The target is a MerR family transcriptional regulator from Lentilactobacillus.

Target sequence: MAETNSEHRYTLSEFSRIVNLPIPTIHAYERQRIIKAHSSDGSRRIFTDEDVDWVKCLVHLKAAGMSLQDIQEYVAWQDLGDDTIPNRVSLLERTRDEFVKKNQRILQHLQVVDDRIAWYQAKESGEADGSEPFAQYVKDRGHTE

Starting binder: SSAFASRNSSPRTRRRISDLFSRWGRLTPRFDAAAAEVGEDEEAYERILRAVDEARAIFLRRLRRALKQ

In silico complex, binder last:
């Protein structure tokens, strides 16, 4: 767990390699304030283990479907302190619900492919009537096209 | 504490908060344009980041005030 302290300091180049993000992307995230920069020596940006952990989390949030605007809202609530935890939970709940719906649709597509495979295999083995339409095969198993 | 932040907020307060986020979001293209003009000049880029800090400080103050109403 990395929130206890910032024991390591990274240059921009080192940080970019560690989090696997191009430097222009890191610069954009800094301007949008979804990544904060530590300026411990005035003219240089210094990144910490906490920054690495946040970017790893951010990658997951984006993959789950949070828009740039949603992430900016999340960070703004974070910056205001613990009184905004309910706001952050609400954002995450919406993200989770939309992500679940997206994955259910993907699984439906996979089901159709799997049913097509099984339909052809049943025809090859003689297990099913070779004249059975795919739509009937799927219906008999309680699936949808 | 956190209840005053959104759940019990009036429609007027919710609109004000939404407007604040919209205004903040509209600043991003201006900072992106400024960053594109400075290229790899680190001092110029740091000036941009300080300008972002100033704009964000104003945004967060207004957001905090809206939450307390």
């Amino acid at each position: 767990m990395a929130e206890t302290n910032s024991e390591h300091r990274y240059t921009l180049s080192e940080f970019s390699r560690i989090v696997n993000l191009p430097i222009p992307t890191i610069h954009a995230y800094e301007r949008q304030r979804i990544i904060k920069a530590h300026s411990s020596d005035g003219s240089r940006r210094i990144f910490t283990d906490e920054d690495v952990d946040w970017v790893k989390c951010l990658v997951h949030l984006k993959a789950a479907g949070m828009s740039l605007q949603d992430i900016q809202e999340y960070v703004a609530w974070q910056d205001l302190g613990d009184d905004t935890i309910p706001n952050r939970v609400s954002l995450l709940e919406r993200t989770r619900d939309e992500f679940v719906k997206k994955n259910q649709r993907i699984l439906q597509h996979l089901q159709v492919v799997d049913d097509r495979i099984a339909w052809y295999q049943a025809k090859e083995s003689g297990e099913a009537d070779g004249s059975e339409p795919f739509a009937q095969y799927v219906k008999d198993r309680g699936h949808t096209e | 504490s956190s209840a005053f932040a959104s759940r019990n907020s009036s429609p007027r307060t919710r609109r004000r908060i939404s407007d604040l986020f919209s205004r903040w979001g509209r600043l991003t293209p201006r900072f992106d344009a400024a960053a594109a003009e400075v290229g790899e000049d680190e001092e110029a880029y740091e000036r941009i980041l300080r300008a972002v800090d100033e704009a964000r400080a104003i945004f967060l103050r207004r957001l905090r005030r809206a939450l307390k109403q």

All structures and binding outcomes described here are computational predictions, and none was measured.

## Candidate 1: F4Y

The first change added a hydroxyl to F4, a residue in the binder's first helix that had no steady contact with the target. Its predicted effect on target engagement was negligible, and the starting design stayed in place. The tyrosine only grazed the target's N87, probably too lightly to matter.

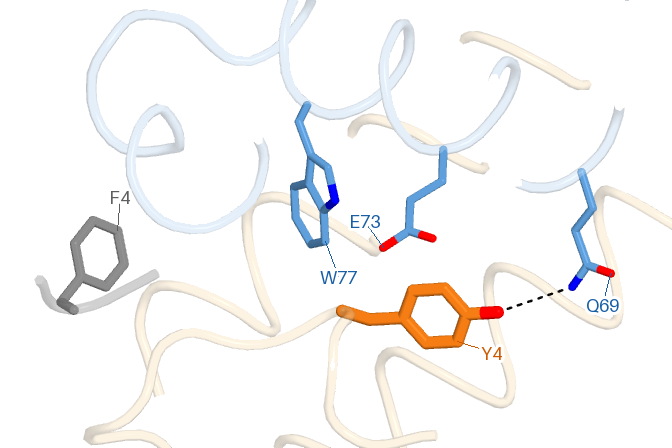
F4Y with target Q69, E73 and W77, the old binder laid onto the new pose; in the close-ups, the old side chain is gray, the new one orange and target residues blue. Only one of the repeated predictions is pictured each time, with dashes for its possible hydrogen bonds; the description keeps to bonds found in a majority of the models.

## Candidate 2: I17R

I17, in the binder's second helix, rested against the target's W77 and was replaced with arginine. Predicted binding by this variant fell far behind that of the starting design, and the change was dropped. The variant could not be placed on the target with confidence, so its contacts could not be read. Arginine can stack on tryptophan, but this site seemed to favor a compact, nonpolar partner over a long, charged one.

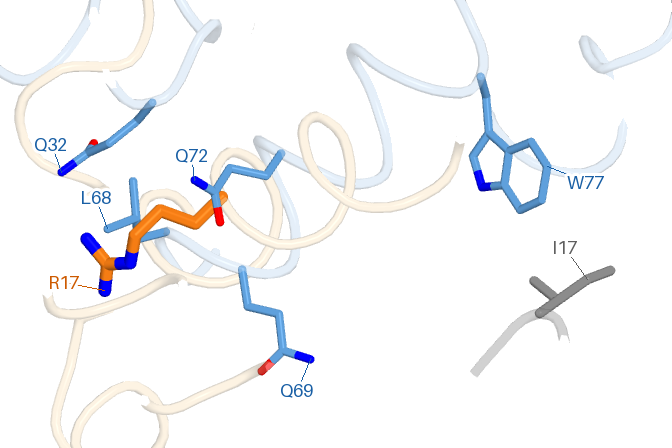
I17R with target Q32, L68, Q69, Q72 and W77, the variant laid onto the earlier design's pose.

## Candidate 3: I48Y

In the binder's third helix, I48 just brushed the target's R31. With tyrosine in its place, the binder was expected to be a looser partner than the starting design, and isoleucine stayed. Again there was no reliable pose. The larger ring may have disturbed the binder's own helix packing, but no contacts were available to support that idea.

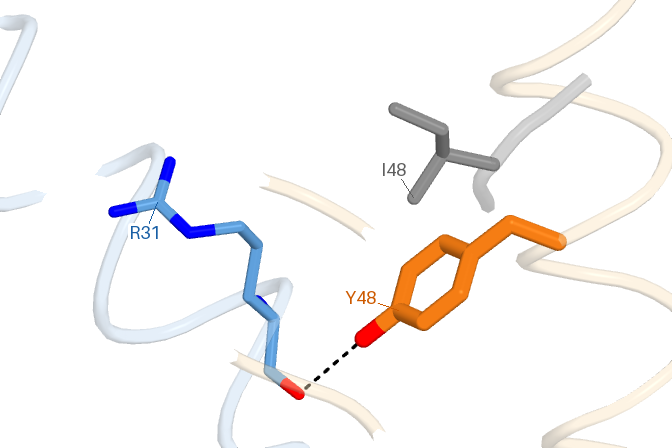
I48Y with target R31.

## Candidate 4: I17P

This candidate returned to the binder's I17, the neighbor of target W77, and substituted proline. Computed engagement was reduced relative to the starting design, so the change was discarded. P17 hardly reached W77. Proline also lacks the amide hydrogen that a helix uses for backbone bonding, and it may have distorted this segment. Both substitutions at position 17 suggested that the target's tryptophan was best served by a nonpolar side chain with enough reach to cover it.

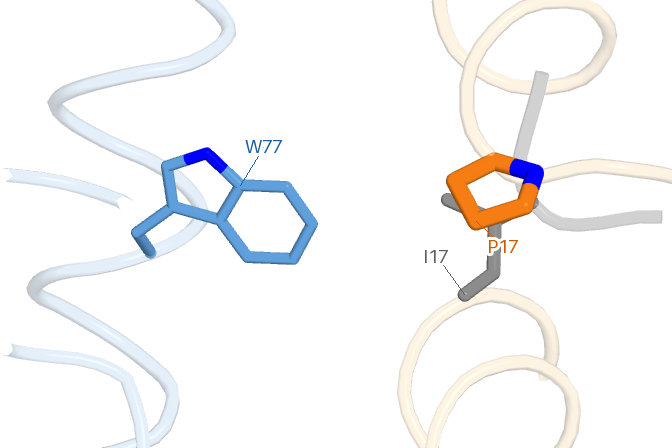
I17P with target W77.

## Candidate 5: D32Q

The binder's D32, in the second helix, formed a salt bridge with target R31 and was changed to a neutral glutamine. The variant's predicted binding trailed that of the starting design, and aspartate was retained. The glutamine still hydrogen-bonded to R31 and also leaned against target A28, while farther away the binder's L60 lost touch with target D79. The likely lesson was that a neutral hydrogen bond did not replace the attraction between a carboxylate and this arginine.

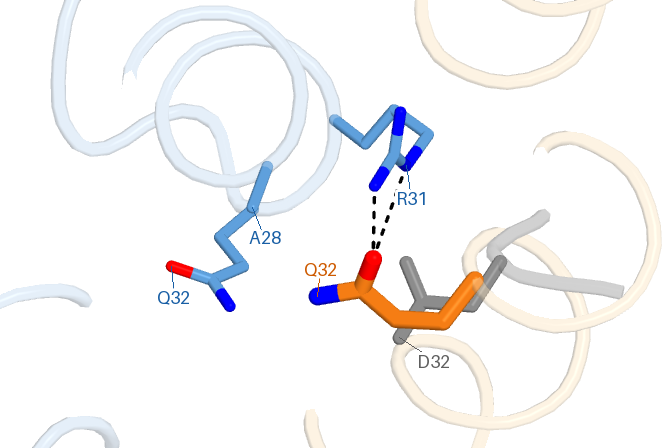
D32Q with target A28, R31 and Q32.

## Candidate 6: S9Y

S9 lay in the loop after the binder's first helix and made no consistent contact with the target. Putting tyrosine there gave a partner predicted to be tighter than the starting design, and this became the best design so far. Y9 formed a hydrogen bond with the target's N87. The longer side chain apparently carried a hydroxyl across a gap that serine could not span, adding an attachment point without sacrificing an existing one.

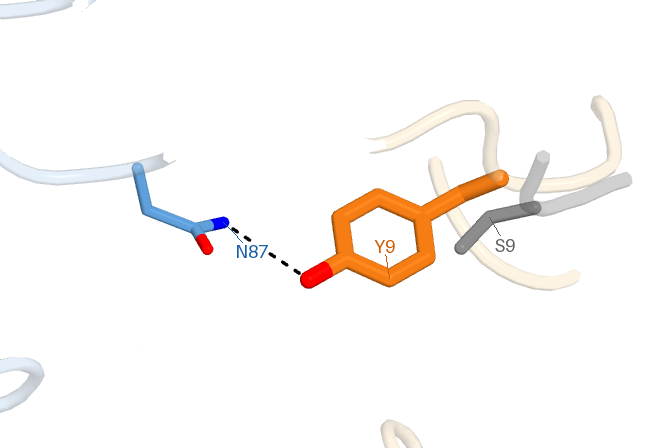
S9Y with target N87.

## Candidate 7: R64Y

On the design carrying S9Y, the next change replaced R64, a third-helix residue that lay against target L80, with tyrosine. Modelled engagement was comparable to that of the best design so far, and the change was not adopted. Y64 met the same leucine. Presumably either the aliphatic stem of arginine or an aromatic ring could supply the nonpolar surface needed there.

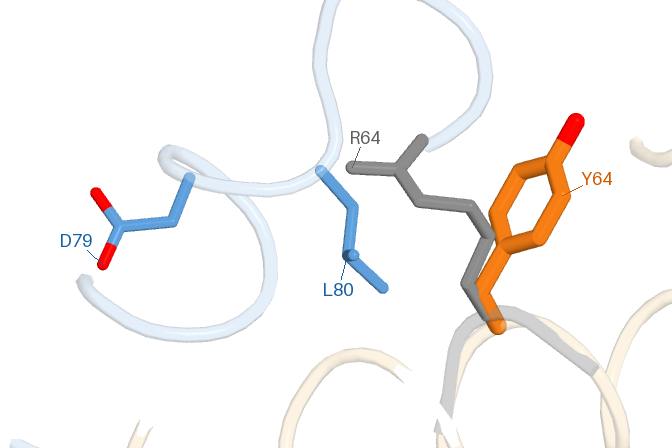
R64Y with target D79 and L80.

## Candidate 8: V52F

V52, in the binder's third helix, sat against target R33 and was enlarged to phenylalanine. Predicted binding fell short of the best design so far, so valine stayed. F52 still touched R33, but other contacts disappeared: binder W24 with target R33, binder Y45 with the surface of target H27, and binder L60 with target D79. The ring probably took up too much room in an already fitted region and pushed other side chains off their partners.

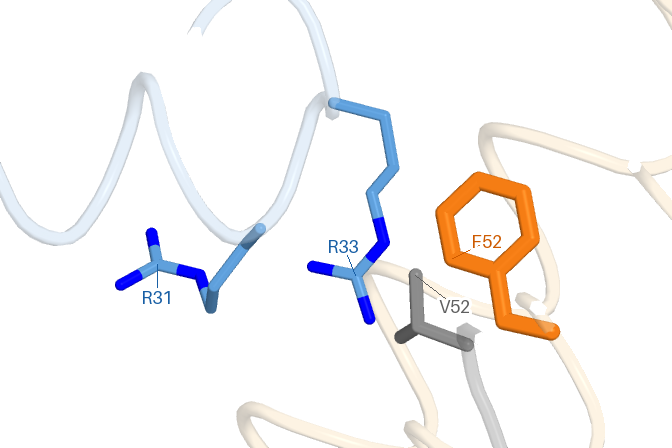
V52F with target R31 and R33.

## Candidate 9: L49V

The binder's L49, also in the third helix, made only glancing contact with target R31, R33 and R45. Shortened to valine, it left the binder an essentially unchanged partner in the prediction, and the best design so far stood. V49 skimmed target R33 and S39. Elsewhere, binder W24 came against target Q72, binder T28 hydrogen-bonded to it, and binder F31 met target R31, while binder Y45 lost its packing against target H27. These shifts may have offset one another, with position 49 itself contributing little.

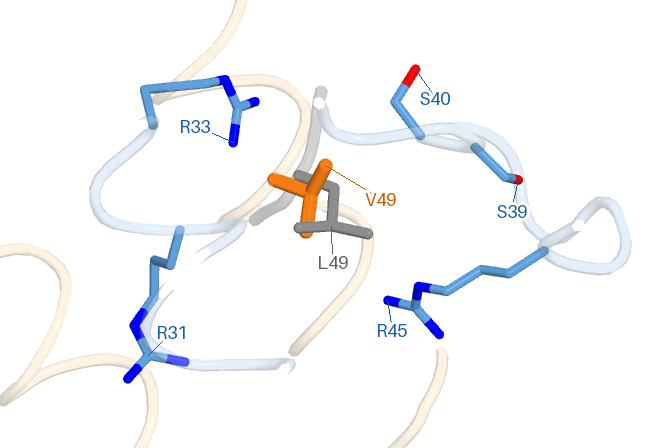
L49V with target R31, R33, S39, S40 and R45.

## Candidate 10: D53S

D53, in the binder's third helix, formed a salt bridge with target R33 and was replaced by serine. The computed effect on engagement was minimal, and the best design so far kept its aspartate. S53 hydrogen-bonded to R33, and binder T28 gained a hydrogen bond to target Q72. A neutral polar group therefore seemed adequate here, perhaps helped by that extra bond, whereas removing the binder's charge at position 32 had been costly.

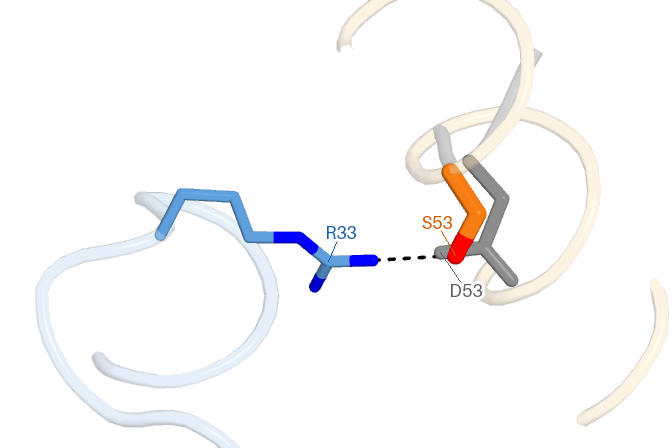
D53S with target R33.

## Candidate 11: L63Y

Toward the end of the binder's third helix, L63 nestled against target W77 and L80. It was changed to tyrosine. This variant's predicted binding lagged behind that of the best design so far, and it was set aside.

Y63 kept both neighbors and added a hydrogen bond to W77. New contacts also linked binder F21, E46 and L49 to target Q72, R45 and E30, respectively. However, binder I17 lost W77, and binder F21 lost both A76 and W77. The tyrosine seemed to have won its hydrogen bond by disrupting the nonpolar cluster around the tryptophan, a poor trade.

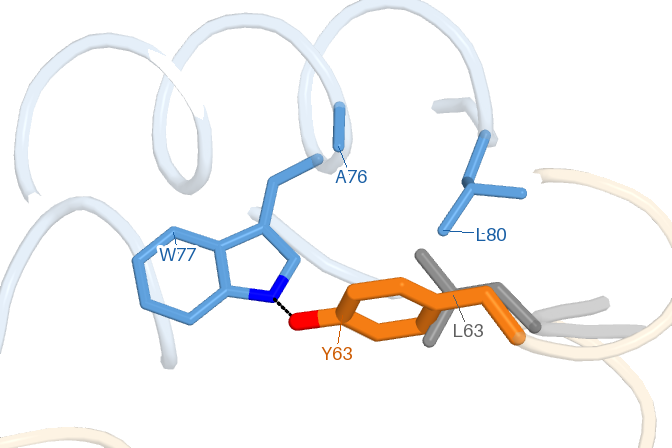
L63Y with target A76, W77 and L80.

## Candidate 12: L49M and R56L

Two changes were made together in the binder's third helix. Methionine replaced L49, which had lightly touched target R31, R33 and R45, and leucine replaced R56, which had lain along target R33 and formed a salt bridge with target D79. The resulting binder was expected to be about as tight a partner as the best design so far, and neither change was kept.

M49 settled against target E30 and R31, L56 retained R33 but lost the salt bridge, and binder T28 hydrogen-bonded to target Q72. Gains may have balanced the loss, or neither change may have mattered much.

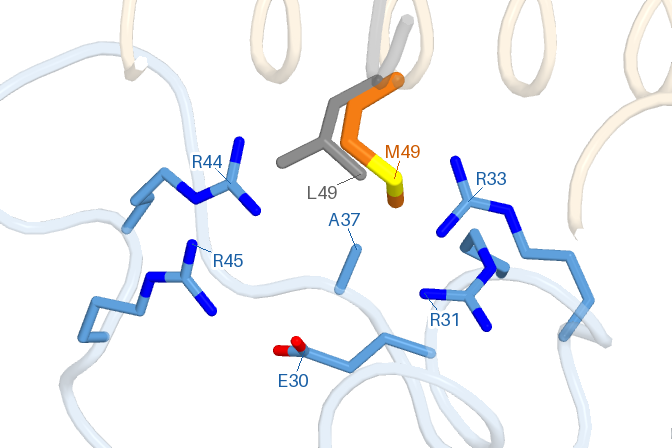
L49M with target E30, R31, R33, A37, R44 and R45.

## Candidate 13: G25F

G25, in the binder's second helix, had no stable target contact and was replaced with phenylalanine. Predicted engagement improved greatly over the best design so far, and G25F was carried forward alongside S9Y.

F25 lay against target Q69 and Q72. Binder E46 gained a salt bridge with target R45, and binder L49 drew closer to target E30 and R31, although binder L60 let go of target D79. The ring probably filled empty space beside the two glutamines, whose methylene groups and flat amides can pack against an aromatic face. Replacing a flexible glycine may also have steadied the helix.

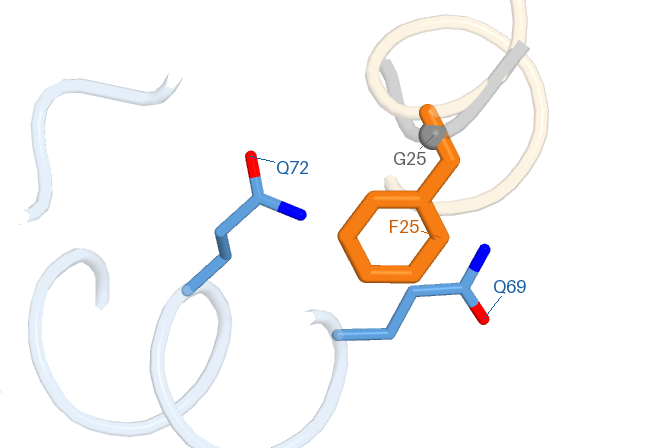
G25F with target Q69 and Q72.

## Candidate 14: R7P and E46D

This candidate put proline at the binder's R7, which touched target P86 from the first helix, and aspartate at its E46, which paired with target R45 from the third. Computed binding resembled that of the best design so far, and both changes were left behind. P7 contacted target P86 and N87, and D46 preserved the salt bridge, though binder E42 lost its own bridge to R45. Each replacement retained its predecessor's main interaction, which may explain why so little changed.

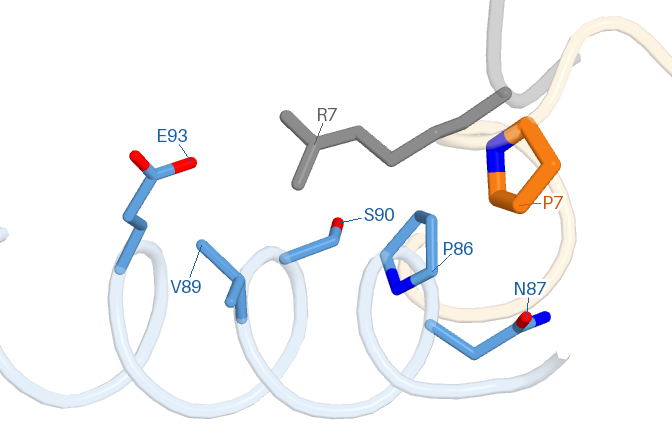
R7P with target P86, N87, V89, S90 and E93.

## Candidate 15: Y45W

Y45, early in the binder's third helix, fitted against target H27, R31 and R45 and hydrogen-bonded to the H27 backbone. With tryptophan there, the binder was predicted to be a far looser partner than the best design so far, and tyrosine was retained.

W45 touched the same residues plus target E30, but the backbone hydrogen bond was gone, as was the salt bridge from binder E46 to target R45. Binder L60 regained target D79, and binder R56 was no longer close to the like-charged target K36, yet these shifts evidently did not compensate. The site seemed to depend on tyrosine's size and precisely placed hydroxyl.

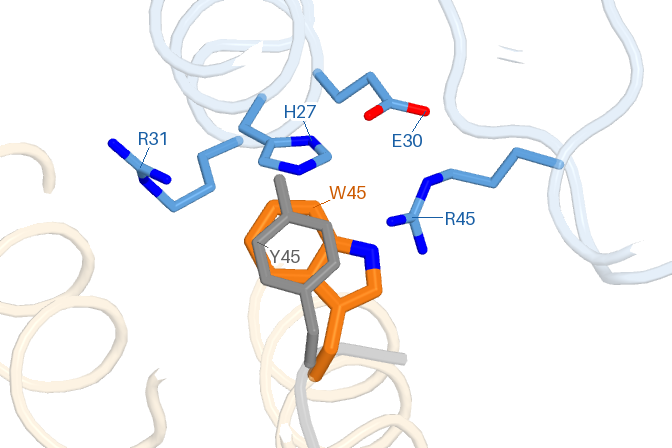
Y45W with target H27, E30, R31 and R45.

## Candidate 16: S6N and R56Y

Asparagine replaced the binder's S6, a first-helix residue with no steady target contact, and tyrosine replaced its R56. That arginine had touched target R33 and paired with target D79, but also sat near the positive charge of target K36. Predicted engagement improved relative to the best design so far, and both changes were kept.

N6 still had no regular partner. Y56 lay against R33 and D79 and hydrogen-bonded to D79. Binder R7 gained a hydrogen bond to target N87, and binder F31 and L60 met target R31 and D79, respectively, while binder L49 lost target R31 and binder V52 lost target R33.

Tyrosine plausibly relieved the repulsion from K36 while keeping a polar link to D79, which the earlier leucine could not provide. Neither change was tested alone, however, so the gain could only be assigned to the pair.

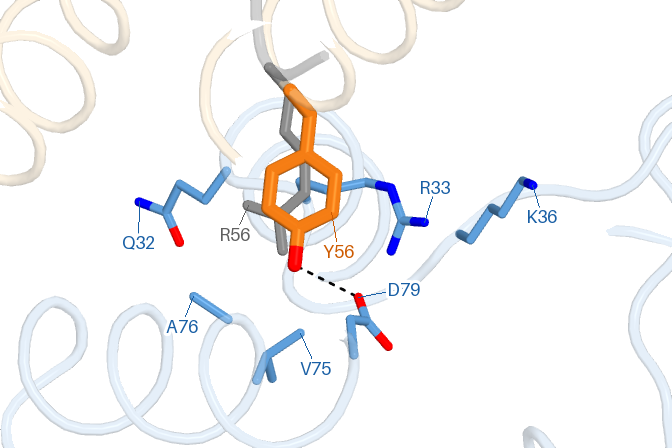
R56Y with target Q32, R33, K36, V75, A76 and D79.

## What the predictions favored

The best design overall carried S6N, S9Y, G25F and R56Y. It had a confidently modelled interface and was predicted to bind far better than the starting design.

Final binder: SSAFANRNYSPRTRRRISDLFSRWFRLTPRFDAAAAEVGEDEEAYERILRAVDEAYAIFLRRLRRALKQ

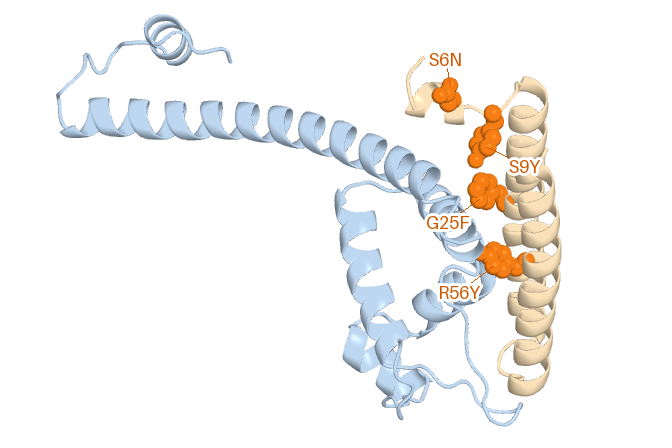
The final complex, with the target pale blue, the binder pale orange and side chains that differ from the start shown as orange spheres.

The predictions favored a closely fitted nonpolar surface over target A76, W77 and L80, supplied by binder I17, F21, F59, L60, L63 and L67. Around the target's arginines, they favored an acid at binder position 32 facing R31 and tyrosine at position 45, bonded to the H27 backbone. Acids at binder positions 46 and 53 paired with target R45 and R33, although serine was tolerated at 53, and positions 49 and 64 also accepted alternatives.

The clearest predicted gains came from reaching unused target surface, with an aromatic ring at binder position 25 against Q69 and Q72 and a tyrosine at position 9 bonded to N87. Tyrosine at binder position 56 appeared to suit the mixed charges of target R33, K36 and D79, though it was tested only alongside S6N. The predictions argued against arginine or proline at binder position 17, against neutralizing position 32, and against bulkier aromatic side chains at positions 45, 48, 52 and 63.